User: The target is the Saccharomyces cerevisiae GTPase-activating protein BEM2/IPL2 (BEM2).

Target sequence: VPLEDVCERENTLIPTIVVKLLEEIELRGLDEVGLYRIPGSIGSINALKNAFDEEGATDNSFTLEDDRWFEVNAIAGCFKMYLRELPDSLFSHAMVNDFTDLAIKYKAHAMVNEEYKRMMNELLQKLPTCYYQTLKRIVFHLNKVHQHVVNNKMDASNLAIVFSMSFINQEDLANSMGSRLGAVQTILQDFIKNPNDYF

Starting antibody Fv, numbered sequentially along each chain: VH: EVQLVQSGAEVKKPGATVKISCKVSGYTFTDYYIHWVQQAPGKGLEWMGWINPDSGDTYYNQKFKDKATITADKSTDTAYMELSSLRSEDTAVYFCARGYYEDWFDPWGQGTLVTVSS VL: DIQMTQSPSSVSASVGDRVTITCKASQDIKSYVAWYQQKPGKAPKLLIYAASSLQSGVPSRFSGSGSGTDFTLTISSLQPEDFATYYCQQYYSYTFGGGTKVEIK

Folding the sequences together gives this model.
Amino acid sequence: VPLEDVCERENTLIPTIVVKLLEEIELRGLDEVGLYRIPGSIGSINALKNAFDEEGATDNSFTLEDDRWFEVNAIAGCFKMYLRELPDSLFSHAMVNDFTDLAIKYKAHAMVNEEYKRMMNELLQKLPTCYYQTLKRIVFHLNKVHQHVVNNKMDASNLAIVFSMSFINQEDLANSMGSRLGAVQTILQDFIKNPNDYF
Amino acid sequence: EVQLVQSGAEVKKPGATVKISCKVSGYTFTDYYIHWVQQAPGKGLEWMGWINPDSGDTYYNQKFKDKATITADKSTDTAYMELSSLRSEDTAVYFCARGYYEDWFDPWGQGTLVTVSS
Amino acid sequence: DIQMTQSPSSVSASVGDRVTITCKASQDIKSYVAWYQQKPGKAPKLLIYAASSLQSGVPSRFSGSGSGTDFTLTISSLQPEDFATYYCQQYYSYTFGGGTKVEIK
């Protein structure tokens, strides 16, 4: 289901599933060694996803404080899977080349950091509101994960790698010979380290 | 053109150690993981583990956790896999492959045959 | 651990035939499936990713379908250069099917 349709249906700026998953990870998962890197049980991930589809969308009392959801890595896996299964990624098919072209120029030293940040902010303002707000929530979450790197061993570079496939459609990636994936990693790493520069 | 070039075939005795190299070119080494895959003679493919070359972080298939050690050298754009305490059942072709986290493999190295014989 | 059960283990077919190879996952893996072609003495070559997306440079006679647990690779009109072994792979935790050897009659 497209991100905009979920937010319209729920009358929210960020999908409820995203908020609940991230809140639970922030509550009990920030110190989990290998958070987001170590895969959760796929059976548990699928069960959680199905529970949201059947229970969480229509029941405001739905909670992750259930013995079924004890595995933090399954909660993290469910979030990653949700993002990768969106029909359109968070940079959108329409804008992914604009985002990644900018980062490619910056990586090639073809612009200074201040200009890069200004232009990146202009691109972010062009995103639909639900894309922007959802991206913002995710970036601040990943910044919190990064702040716990001493315990969880997940620095911004690892997080950027793990989440890059959630920000570029697999079709766009396959057509790019990898240069756009490196660009997405650069963007995400900077967002994760410096969220207040962009959001 | 993206290429992964592996070191040549090795013949080893039981108990020995071998270190296979995988040198990459045509892309930024630290942007992707390097995966290792075993193919025993006449058999299928079995994933062994990956390394994030930027951080040195690794993750192993439990079957190979005590057999293989995967490393990377960012200064030479080269990944390595060391196999220890070799036995005859370790005789196989070993591939490196470029991939990403929870993703497919493309391209693959040409493979390195390791033969363990007494 | 997610098992990938691939069938048939071999198929003998003529040039021009439609060849269908199936792969069944032991758990729902959505579309996290790739298909590879391996010729004798060579490295595997990616054909299909994300269950149905054709890799650049791969002939259009190759196609993939399926989601969840049941996946199919189809060669619509077999060519002499398609003699090879084909593998499915789930890439959530990286397991391969047992392979299907396609032999030309």

Reply: All structures and outcomes here are computed predictions, so real binding may differ.

User: The first mutant has the heavy-chain swap H:Y59I and the light-chain swap L:Q27I. The starting Fv has no reliable placement, so the old residues' contacts are unknown. Can you tell me whether the pair improves affinity?

Reply: No, predicted affinity drops. This mutant cannot be placed reliably either, so no contact explains the loss.

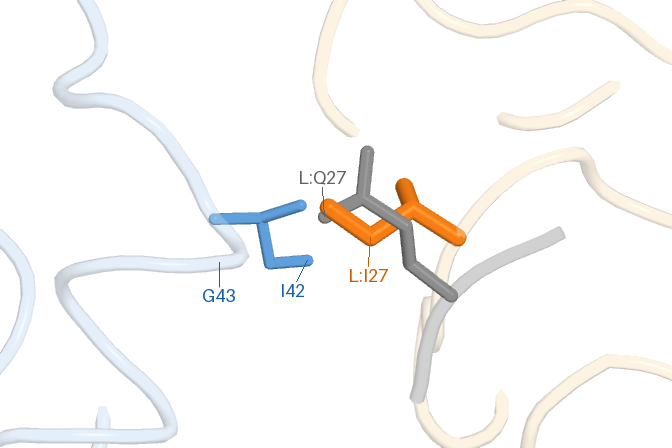
L:Q27I is shown with the old side chain in gray, the new one in orange, and target residues Ile42 and Gly43 in blue. Only one of the repeated predictions is pictured each time, with dashes for its possible hydrogen bonds; the text counts only contacts that most of the models share.

User: Assuming a mutant with H:R98V and L:Q27V were built, again replacing residues with unknown contacts, would it beat the starting Fv?

Reply: Probably not; it is predicted to fall short. The pose stays uncertain, and the effects of the two valines cannot be separated.

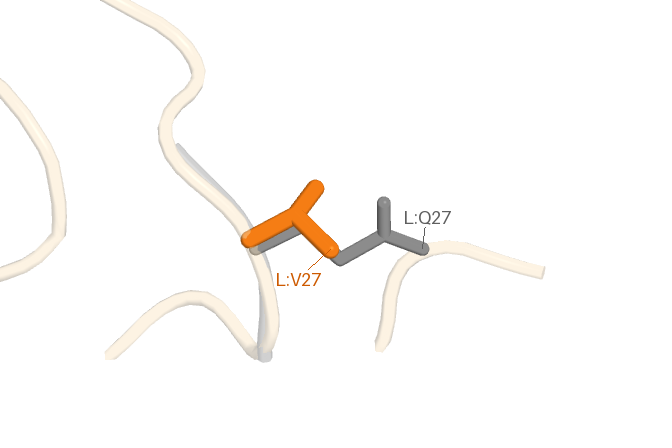
L:Q27V is shown with the old binder laid onto the new pose and no target residue near enough to draw.

User: How do H:D57E and L:K30R alter recognition of the target? Both keep their charge, and neither old residue has a known partner.

Reply: Predicted recognition improves, and this becomes the current lead. In a now defined pose, H:Glu57 lies against target Arg37 and forms a salt bridge with it. L:Arg30 hydrogen-bonds to target Asn46, rests on Met81 and pairs with Glu85, despite the like-charged Lys49 nearby. Arginine's broad guanidinium group may reach these partners better than lysine can, though the swaps share the credit.

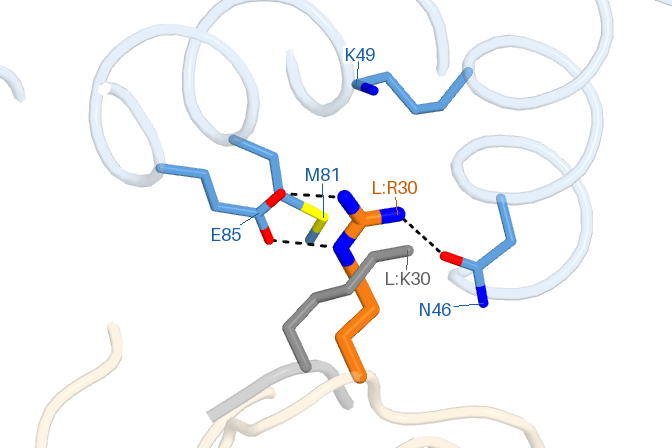
L:K30R is shown among target Asn46, Lys49, Met81 and Glu85.

User: Should H:E57D with L:R30Y go into affinity maturation? They shorten the partner of target Arg37 and replace the partner of Asn46, Met81 and Glu85.

Reply: No; they seem to undermine predicted binding. The pose becomes uncertain again. Tyrosine cannot form a salt bridge with target Glu85, which may contribute.

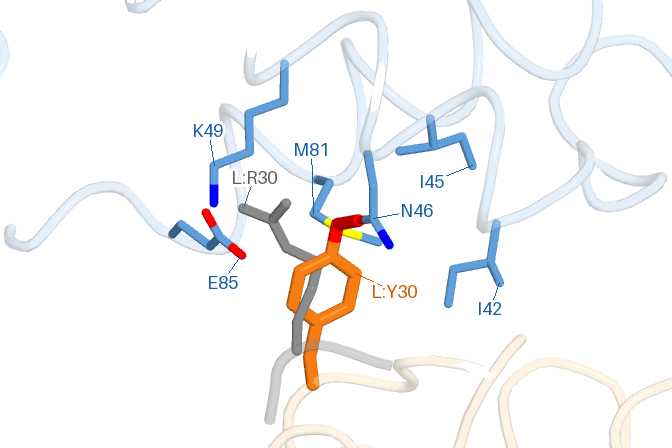
L:R30Y is shown with target Ile42, Ile45, Asn46, Lys49, Met81 and Glu85.

User: Would ordering H:Y100M with H:Y101E give me a better binder? H:Tyr100 touches target Ile161, Ser164, Met165 and Leu181, and hydrogen-bonds to Gln185 and the Ile161 backbone. H:Tyr101 lies against target Arg37, Lys80 and Val162, and hydrogen-bonds to Lys80 and the backbones of Tyr36 and Arg37.

Reply: No, a worse binder is expected, with no dependable pose. Glutamate probably cannot reproduce the aromatic packing and hydrogen bonding of H:Tyr101, although the methionine may also cost something.

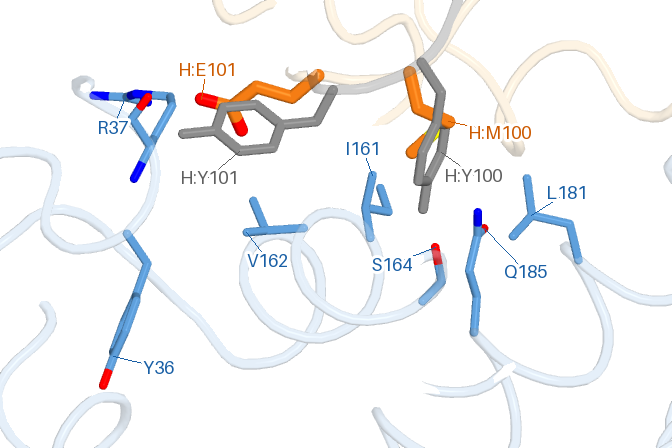
H:Y100M and H:Y101E are shown with target Tyr36, Arg37, Ile161, Val162, Ser164, Leu181 and Gln185.

User: Claim: H:E57D with H:G99S beats the current lead. H:Glu57 pairs with target Arg37, while H:Gly99 has no lasting target contact. Agree or disagree?

Reply: Disagree; it is predicted to bind far worse, and its placement is unresolved. Glycine may allow a CDR-H3 shape that serine disfavors, but this pair does not isolate that effect.

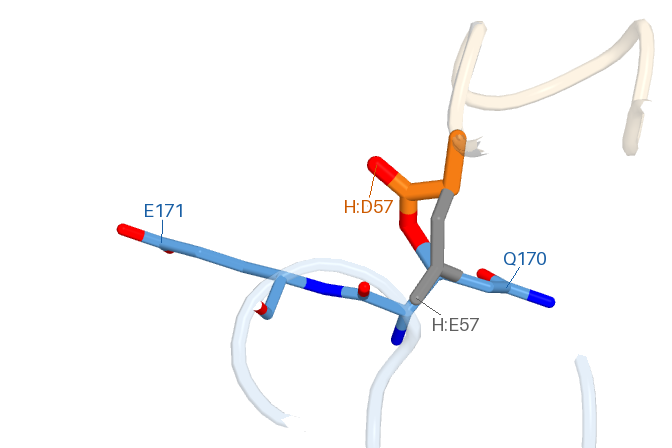
H:E57D is shown with target Gln170 and Glu171, the old binder laid onto the new pose.

User: Can you tell me whether H:E57D with L:S93T improves affinity? This shortens the same partner of target Arg37, while L:Ser93 in CDR-L3 has no regular partner.

Reply: Yes, predicted affinity improves, and both swaps join L:Arg30 in the current lead. H:Asp57 keeps the packing and salt bridge with target Arg37, and L:Thr93 meets target Pro39, plausibly through its extra methyl group. Since aspartate works here, suspicion for the earlier losses shifts toward L:R30Y and H:G99S.

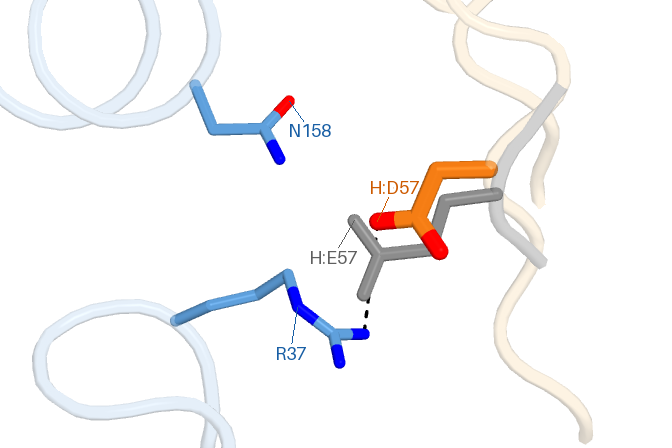
H:E57D is shown beside target Arg37 and Asn158.

User: If L:D28E with L:T93S were built, would it beat the current lead? L:Asp28 touches target Asn46 and makes a backbone hydrogen bond to it, and L:Thr93 touches target Pro39.

Reply: Probably not; it is expected to fall short. L:Glu28 keeps the same contacts, L:Ser93 lets go of target Pro39, and H:Asp57 gains a hydrogen bond to target Asn158. The longer acid may add flexibility for no new contact, but either swap could be responsible.

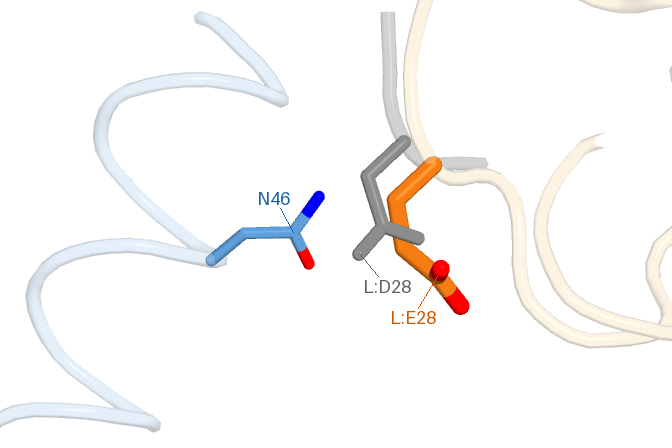
L:D28E is shown beside target Asn46.

User: How does L:T93D alone, replacing the threonine against target Pro39, alter recognition?

Reply: Predicted recognition probably worsens. L:Asp93 finds no stable partner, though H:Tyr32 now touches target Gly178. A carboxylate is plausibly a poor neighbor for proline's nonpolar ring.

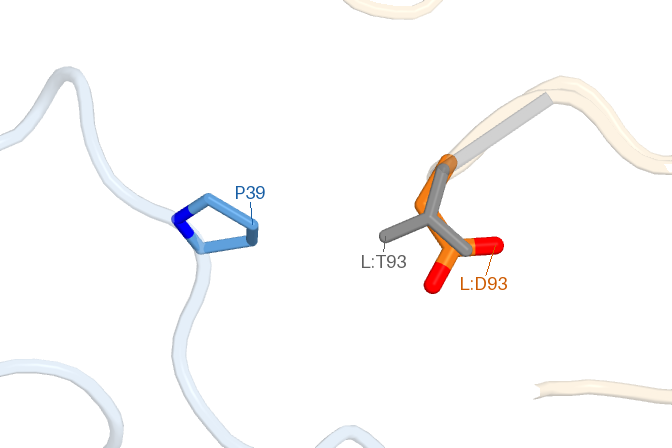
L:T93D is shown beside target Pro39.

User: Should H:Y100L with L:T93S go into affinity maturation? The tyrosine covers target Ile161, Ser164, Met165 and Leu181 and hydrogen-bonds to Gln185 and the Ile161 backbone; the threonine touches target Pro39.

Reply: Yes; they seem to boost predicted binding, and both enter the current lead. H:Leu100 gives up the hydrogen bonds but still nestles against target Ile161, Met165 and Leu181, while L:Ser93 loses its contact. H:Asp31 gains a hydrogen bond to the target Gly182 backbone, and H:Asp57 touches and hydrogen-bonds to target Asn158. The smaller leucine may suit this hydrophobic patch and let neighboring loops settle, though its effect is not isolated.

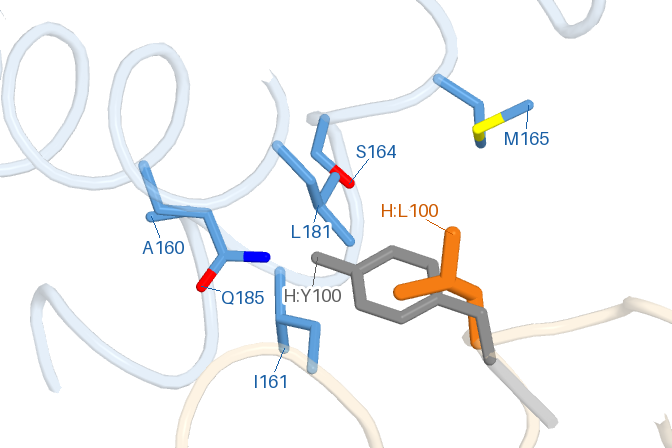
H:Y100L is shown with target Ala160, Ile161, Ser164, Met165, Leu181 and Gln185.

User: Would ordering H:D54E, H:L100W and L:S93E together give me a better binder? H:Asp54 hydrogen-bonds to target Ser157, H:Leu100 sits on that patch, and L:Ser93 is unengaged.

Reply: No, the prediction is a worse binder. H:Glu54 only grazes target Ser157, and L:Glu93 stays unengaged. H:Trp100 covers the patch and target Gln185, hydrogen-bonding to Ser164 and the Ile161 backbone. Elsewhere, contacts form with target Lys107, Leu173 and Met177, but those just gained with Gly182 and Asn158 disappear. The bulky indole may shift the fit, though any of the swaps could be at fault.

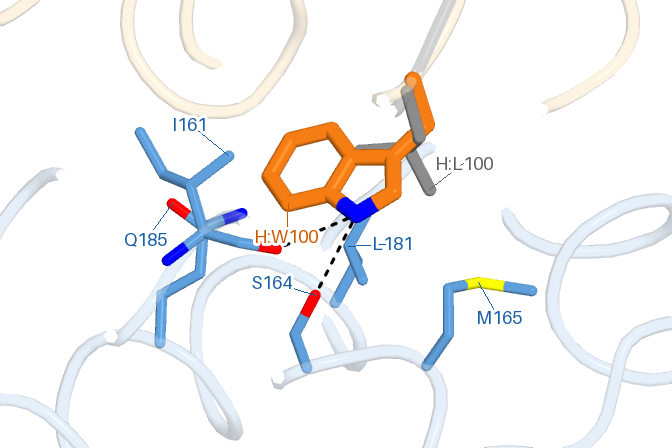
H:L100W is shown with target Ile161, Ser164, Met165, Leu181 and Gln185.

User: Claim: H:L100Y with L:S53K beats the current lead. The leucine occupies the hydrophobic patch, and L:Ser53 in CDR-L2 has no consistent contact. Agree or disagree?

Reply: Disagree; predicted binding is about equal, so the current lead stays. H:Tyr100 regains its hydrogen bonds, L:Lys53 hydrogen-bonds to target Gln170, and H:Glu102 pairs with target Arg84. Losses at target Gly182 and Asn158 may offset such gains.

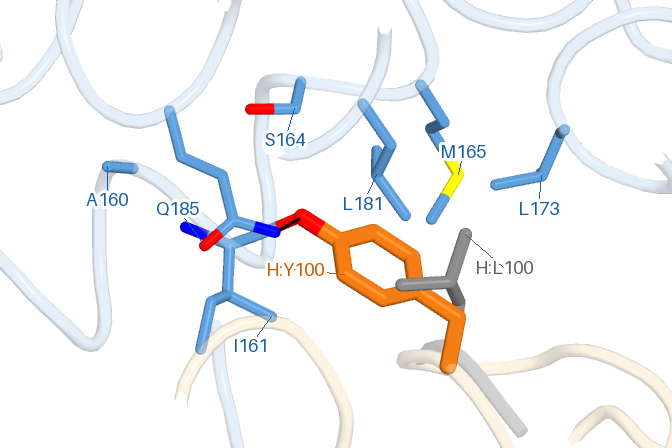
H:L100Y is shown with target Ala160, Ile161, Ser164, Met165, Leu173, Leu181 and Gln185.

User: Can you tell me whether H:S55Y with H:L100Y improves affinity? H:Ser55 hydrogen-bonds to target Asn158, and H:Leu100 touches target Ile161, Met165 and Leu181.

Reply: No, predicted affinity drops. H:Tyr100 makes its familiar contacts, and H:Tyr55 leans on target Asp155 instead of bonding to Asn158. H:Asp57 also loses target Asn158, and H:Asp31 loses target Gly182. A large ring at H:55 may fit CDR-H2 poorly.

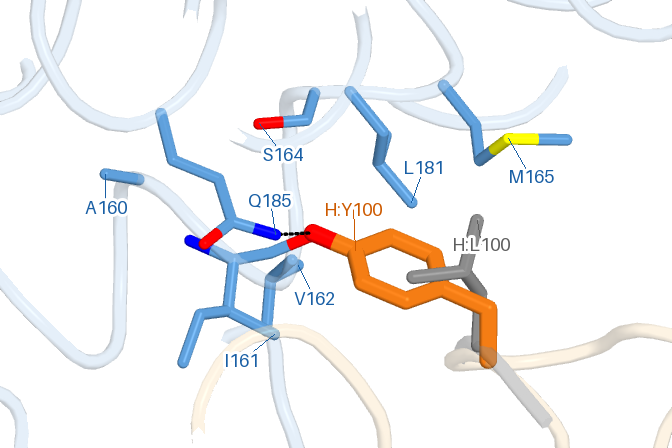
H:L100Y is shown with target Ala160, Ile161, Val162, Ser164, Met165, Leu181 and Gln185.

User: Assuming H:N52Y with H:L100Y were built, would it beat the current lead? It replaces the same leucine and another hydrogen-bond partner of target Asn158.

Reply: Probably not; they are predicted to be even. H:Tyr52 rests on target Ile161, H:Tyr100 recovers its usual contacts, and others form with target Arg84, Ala174 and Gly178. These may compensate for lost hydrogen bonds to target Asn158 and Gly182, so losing those bonds alone does not explain the previous drop.

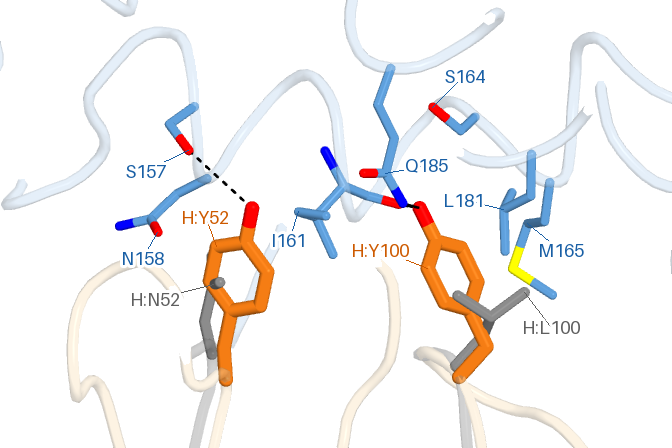
H:L100Y and H:N52Y are shown with target Ser157, Asn158, Ile161, Ser164, Met165, Leu181 and Gln185.

User: Which design is best overall?

Reply: The current lead, whose only net swaps are H:Y100L and L:K30R. It is predicted to be far better than the start, with moderate confidence in its interface.

Its sequence: VH: EVQLVQSGAEVKKPGATVKISCKVSGYTFTDYYIHWVQQAPGKGLEWMGWINPDSGDTYYNQKFKDKATITADKSTDTAYMELSSLRSEDTAVYFCARGLYEDWFDPWGQGTLVTVSS VL: DIQMTQSPSSVSASVGDRVTITCKASQDIRSYVAWYQQKPGKAPKLLIYAASSLQSGVPSRFSGSGSGTDFTLTISSLQPEDFATYYCQQYYSYTFGGGTKVEIK

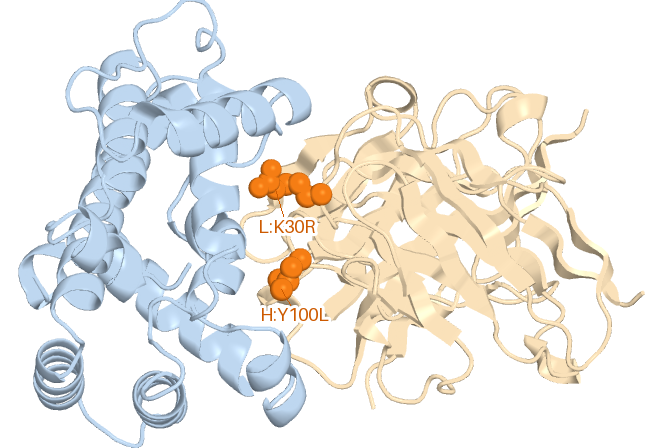
The final complex is shown with the target in pale blue, the binder in pale orange, and side chains that differ from the start as orange spheres.

User: What does this target want from a binder?

Reply: The predictions favor arginine at L:30, facing target Asn46, Met81 and Glu85, and a hydrophobic side chain at H:100 against target Ile161, Met165 and Leu181. The best design has leucine there, though tyrosine keeps pace in some combinations. They also favor an acid at H:57 for target Arg37 and keeping H:Tyr101 against Arg37, Lys80 and Val162.

In the modelled interface, H:Glu102 and H:Asp103 pair with target Lys80 and Arg84, and L:Tyr92 covers target Pro39, Ile42 and Ile45, although no swap tests them. Small polar CDR-H2 residues meet target Ser157 and Asn158.

The predictions lean against an acid at L:93, where serine or threonine serves. Less certainly, because these come in combinations, they disfavor H:G99S, L:R30Y, tryptophan at H:100, tyrosine at H:55 and longer acids at H:54 or L:28. Extra contacts do not reliably improve predicted binding when existing ones are lost.